A minibinder against rice MADS-box transcription factor 2

The binder covers a surface of rice MADS-box transcription factor 2 made of a long helix, an exposed β-strand edge and a second helical region beyond it. Hydrophobic side chains run along this surface, bordered by lysines and arginines.

Target sequence: MGRGKIEIKRIENSTNRQVTFSKRRSGILKKAREISVLCDAEVGVVIFSSAGKLYDYCSPKTSLSRILEKYQTNSGKILWDEKHKSLSAEIDRIKKENDNMQIELRHLKGEDLNSLQPKELIMIEEALDNGIVNVNDKLMDHWERHVRTDKMLEDENKLLAFKLHQQDIALSGSMRDLELGYHPDRDFAAQMPITFRVQPSHPNLQENN

Starting binder sequence: SDEEMEAYIDFLRDMFDDVARAAPKHADIIYEMFDMVEDFIRENPDGELLIFVYPESDHPNNQ

Structure prediction before any mutation:
């Protein structure tokens, strides 16, 4: 019976392999939850994808730190003991950093300020002042670009209006009246204008080229 | 790295055996999970999976 359906799945493209990874990951996490409940067991799962995303589950009576500590204590059989210690430290560091960033975000929003010393409040004020300056600079950049774009469009309209006026002058004095109405070669007359090789004779408006 | 993969799978097998001995009426689901984990590890050598299952069924105070 081997694995008769496996050969077909192995032919699938990389997109299907990514879907299979996600489905298998979810299945492992679900099964871990089931075993935690049914067997009254401490269960922890940590999965790192090749893309570096972290997925985890911990039973309610434990934490990732406790599970990784048990790995270290019982890891006389694990060849990857140093790798698991490094991973545990990295996970703890990232969680602490995340918690600290959430606290700092609340402080920047003006929340939970009662426990802060005056020196800490001054630092928050300075950060907010700098942020306001940076946001104002970006607003001014947007405004300046709008003004510049409006001027460029205005200048283009003036140029196109001038070209249309020159064409109208030429056509008004044209040979249409001299040709006396119908012309059998209307297809030729519908041809688009010939392109010019025009060098700029005035300062470049802005080389967006 | 194949040697490291096989050693890790052997470690996990021993760990799942311990849980199955502590909860023998659920051994089928425990070994089903081990099979899923082993297949996952073999199919995803570029990824990492850490799993720990520790039985608590031997605690003397379940009151």

The binder's strand pairs with target residues Glu42 to Phe48. Its second helix lies along the target's long helix, from Phe21 to Cys39, and its first helix sits by target Tyr71. All structures and outcomes here are computed rather than measured, with each effect judged by comparing the scores of predicted interfaces.

1. The binder receives F11Q in its first helix and I51Q in its strand, and ranks far worse than the start. Phe11 originally rests against target Tyr71 and Lys77, while Ile51 touches target Val45 and hydrogen-bonds to Tyr71 through its backbone. The variant cannot be placed reliably on the target. Putting polar amides at hydrophobic positions is a plausible cause, but neither mutation can be blamed alone.

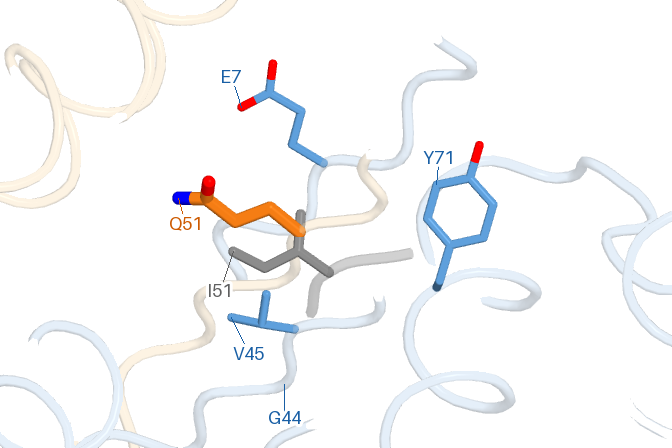
I51Q is shown with target Gly44, Val45 and Tyr71, the old side chain in gray, the new one in orange and target residues in blue. Only one of the repeated predictions is pictured each time, with dashes for its possible hydrogen bonds; the description keeps to bonds found in a majority of the models.

2. F11M, in the first helix, ranks about level with the start and is not kept. Methionine retains the contact with target Tyr71 and trades Lys77 for Ser75, while other contacts come and go. A flexible hydrophobic side chain apparently serves as well as the ring.

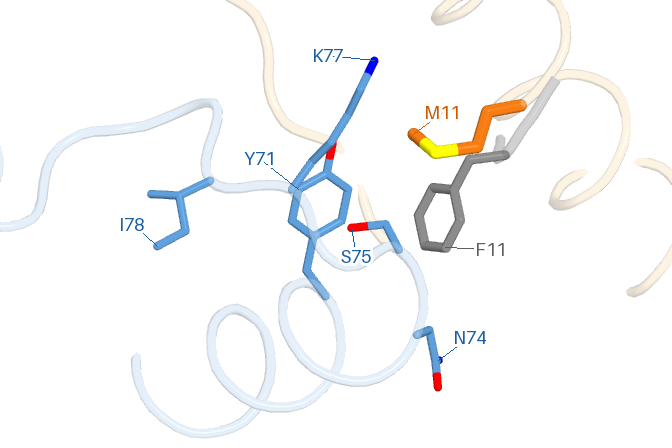
F11M is shown beside target Tyr71, Ser75 and Lys77.

3. Pairing Y8R in the first helix with M33I in the second gives a variant far inferior by the score. In the start, Tyr8 hydrogen-bonds to target Tyr71, and Met33 lies against target Lys31, Ala32 and Ile35. No dependable model of the new complex emerges. The added charge or the β-branched isoleucine could disturb the fit, and their effects cannot be separated.

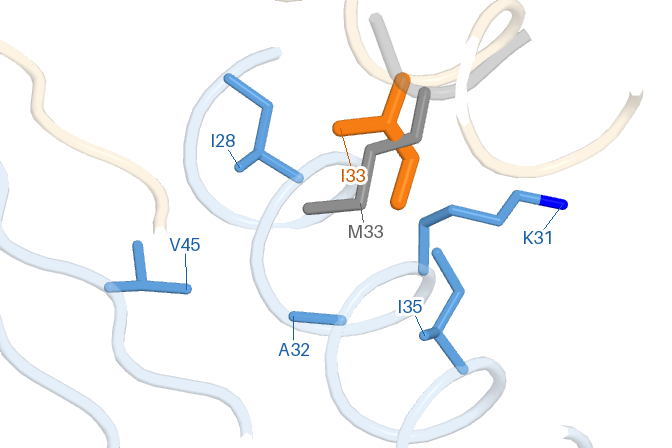
M33I appears among target Ile28, Lys31, Ala32 and Ile35.

4. With F11Y, the rank is essentially unchanged, so the start remains the best design so far. Tyrosine hydrogen-bonds to target Asn74 and leans on Ile78, replacing the phenylalanine's contacts with Tyr71 and Lys77. The binder's strand also loses contacts with target Tyr71, so gains and losses may cancel.

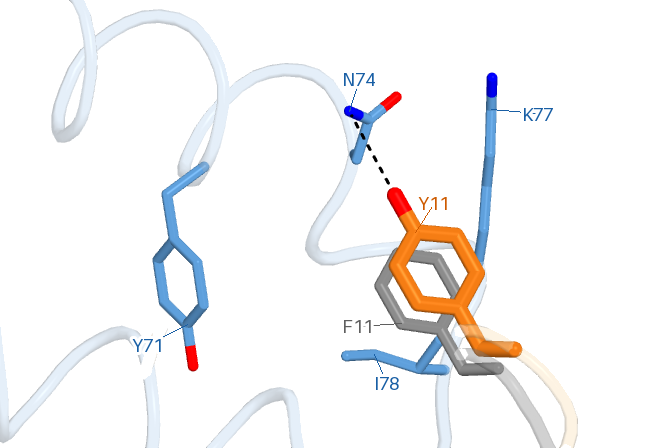
F11Y is drawn with target Tyr71, Asn74, Lys77 and Ile78.

5. A23Y, in the loop between the binder's helices, ranks slightly better and is carried forward. Alanine only grazes target Cys39, whereas tyrosine presses against it and hydrogen-bonds to its backbone. The longer side chain probably helps by reaching the end of the target helix, where backbone groups are often free to take a partner.

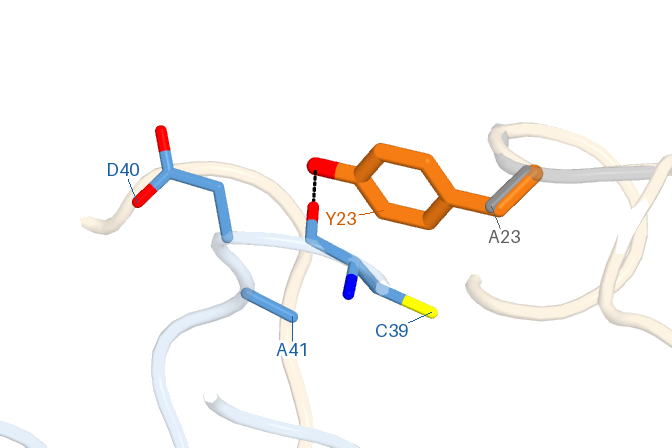
A23Y is shown near target Cys39, Asp40 and Ala41, with the old binder laid onto the new pose.

6. The strand mutation F52T roughly ties with the best design so far and is set aside. The backbone hydrogen bond to target Gly44 persists, while side-chain contact moves from target Lys70 to Ile67 and Tyr71. Threonine suits β-strands, and the pairing may matter more here than a large ring.

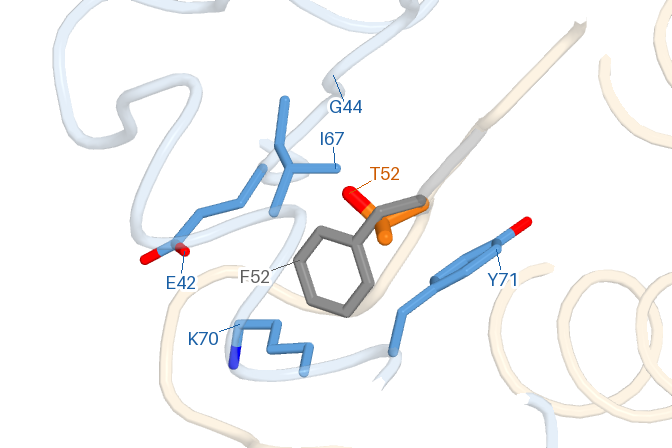
F52T appears with target Gly44, Ile67, Lys70 and Tyr71.

7. E4A, early in the first helix, makes no real difference to the score and is not retained. Glu4 only brushes target Leu79. In the variant the binder shifts, bringing its Glu3, Ala4 and Ala7 against target Lys83, with Glu3 forming a salt bridge. Lost contacts at target Ile35, Leu38 and Lys70 may offset this.

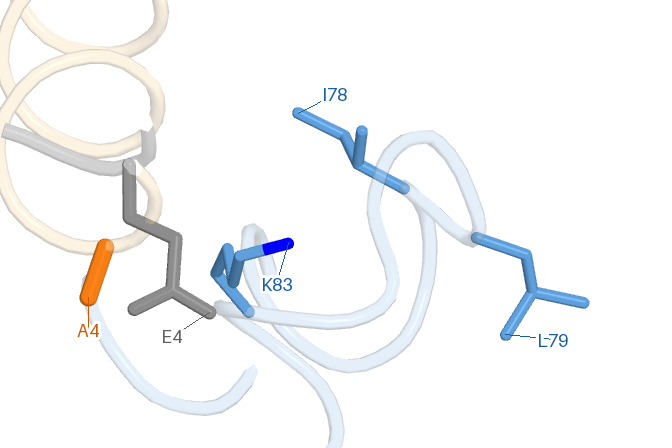
E4A is shown alongside target Ile78, Leu79 and Lys83.

8. Y54Q, at the end of the strand, is superior by the score and joins A23Y. Both residues pair with the backbone of target Glu42, but glutamine also lies against that residue, and binder Glu48 regains contact with target Lys83. A slimmer polar side chain may suit this charged edge. Both added contacts also occur in the start, however, so they explain the gain only weakly.

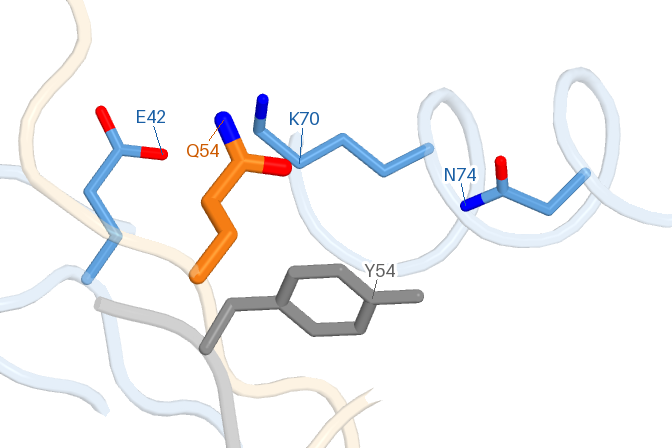
Y54Q is drawn beside target Glu42, Lys70 and Asn74.

9. The variant with N44F, in the loop after the second helix, ranks better and becomes the best design so far. Asparagine touches only target Phe21, while phenylalanine also reaches Arg17, Thr20 and Arg24. The likely benefit is that the ring covers an aromatic patch and the aliphatic parts of the flanking arginines.

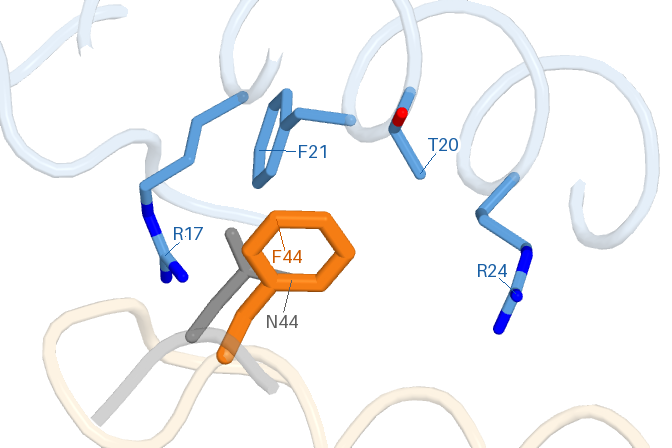
N44F appears with target Arg17, Thr20, Phe21 and Arg24.

10. G47A and E56S, in the loops on either side of the strand, together rank better, and both are kept. Gly47 skims target Phe48, and alanine adds similarly faint contacts nearby. Glu56 forms a salt bridge with target Lys61 but sits close to the like charge of Asp40; serine gives up the bridge and rests against Asp40. Binder Asp46 also gains contact with target Ser50. Less repulsion, a stiffer loop or both could account for the result.

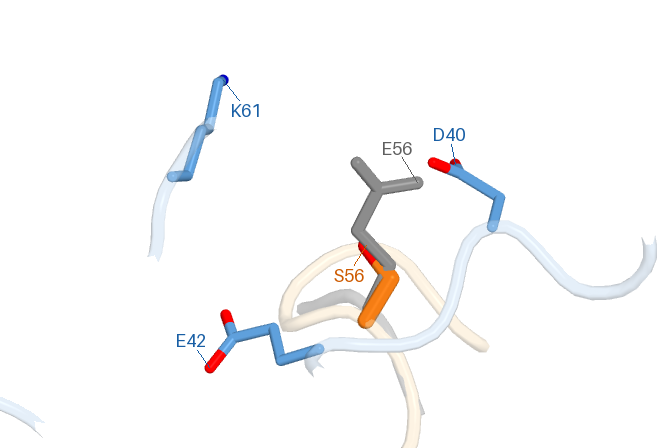
E56S is shown with target Asp40, Glu42 and Lys61.

11. L50P, within the strand, leaves the rank about where it was and is not adopted. Leucine touches target Tyr71, and proline adds Val46, Phe48 and Leu68. A backbone hydrogen bond to Val46 survives, presumably through proline's carbonyl, since it has no amide hydrogen. Salt bridges to target Arg17 and Arg24 disappear, perhaps balancing the extra packing.

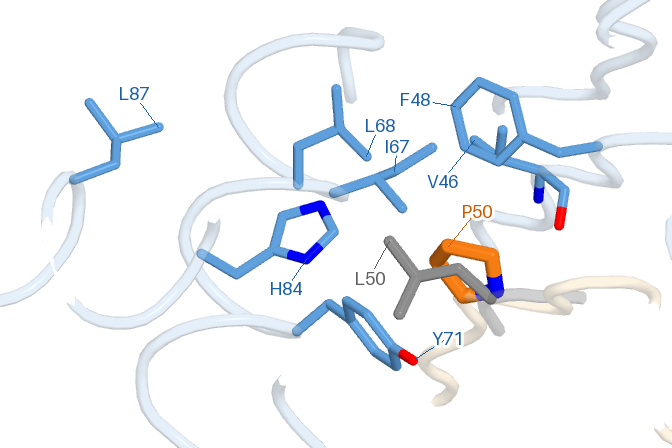
L50P is drawn among target Val46, Phe48, Leu68 and Tyr71.

12. H26V, in the loop between the helices, scores on a par with the best design so far, so histidine stays. Either side chain sits against target Leu38 and Cys39, with some contacts rearranged elsewhere. This spot seems to call for simple packing, with no particular need for an imidazole.

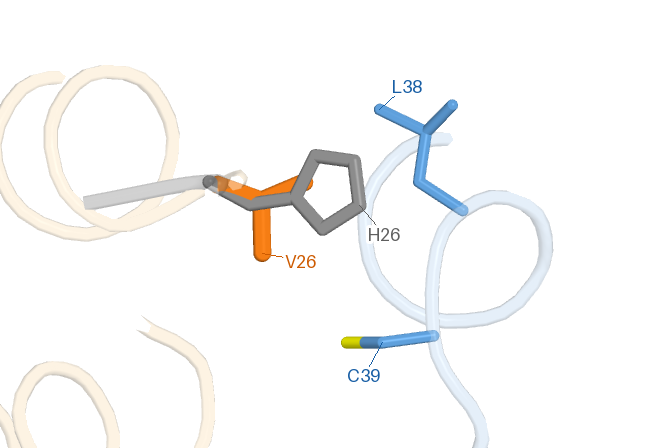
H26V appears next to target Leu38 and Cys39.

13. F40Y, in the second helix, is inferior by the score and is dropped. Both rings nestle among target Phe21, Arg24, Ile28 and Ile47, so the immediate partners do not explain the difference. The hydroxyl may be costly to bury in this largely nonpolar pocket. Nearby, binder Glu43 and Asp46 lose their polar links to target Arg17, which could also contribute.

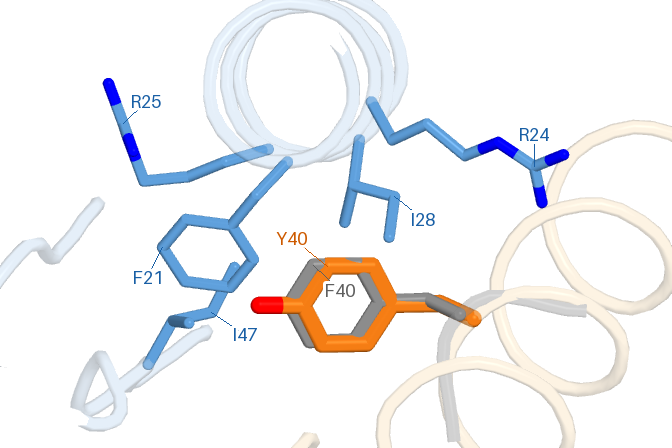
F40Y is shown amid target Phe21, Arg24, Ile28 and Ile47.

14. Combining L50I and Q54E in the strand gives much the same rank, and neither is kept. Both backbone pairings hold. Isoleucine adds target Leu68 and Leu87 to the existing Tyr71 contact, while glutamate forms a salt bridge with target Lys70 but lies near the negative Glu42. These effects may offset one another, though neither mutation is tested alone.

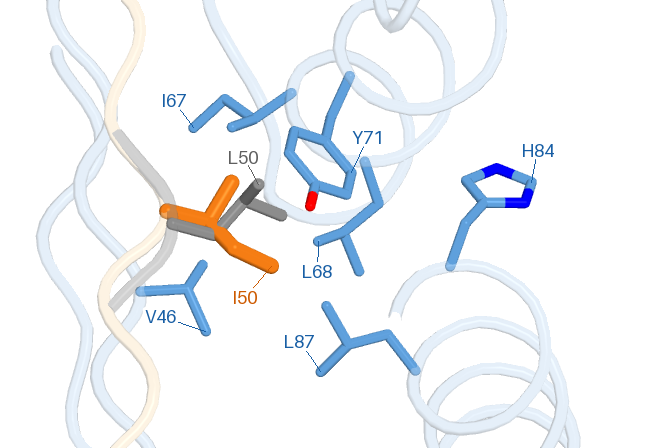
L50I is drawn with target Val46, Leu68, Tyr71 and Leu87.

The best design overall is variant 10, which carries A23Y, N44F, G47A, Y54Q and E56S. It ranks far better than the start, and its interface is predicted with confidence.

Final binder sequence: SDEEMEAYIDFLRDMFDDVARAYPKHADIIYEMFDMVEDFIREFPDAELLIFVQPSSDHPNNQ

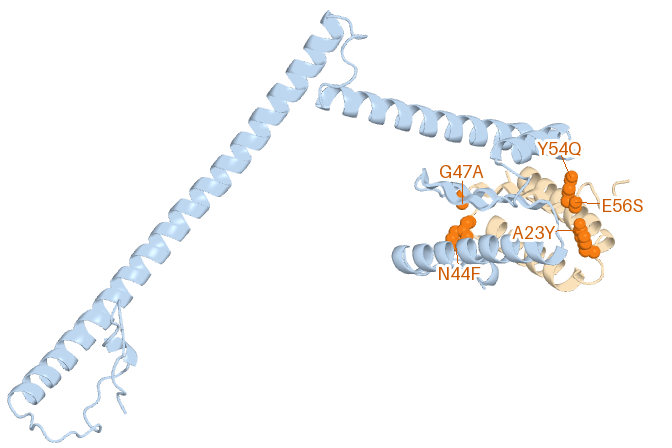
The final complex is shown with the target in pale blue, the binder in pale orange and the side chains that differ from the start as orange spheres.

The predictions favor a binder whose strand pairs, through positions 48, 50, 52 and 54, with target Phe48, Val46, Gly44 and Glu42. Beside it, binder Ile29, Met33, Met36, Val37 and Phe40 present a hydrophobic face to the long helix, edged by salt bridges from Glu32, Glu43 and Asp46 to target Lys31, Arg24 and Arg17.

In the binder's loops, the models prefer phenylalanine at 44, over target Phe21, and more mildly tyrosine at 23, against target Cys39. Near the acidic target residues Asp40 and Glu42, the best design uses neutral polar side chains: glutamine at 54 and serine at 56, the latter tested only with alanine at 47. Binder positions 4, 11, 26, 50 and 52 each accept at least one alternative with little change in rank.

The predictions argue against a hydroxyl on the ring at 40, and strongly against F11Q with I51Q or Y8R with M33I. The cautious choice is to keep the binder's Tyr8, Met33, Phe40 and Ile51, with a sizeable hydrophobic or aromatic side chain at 11.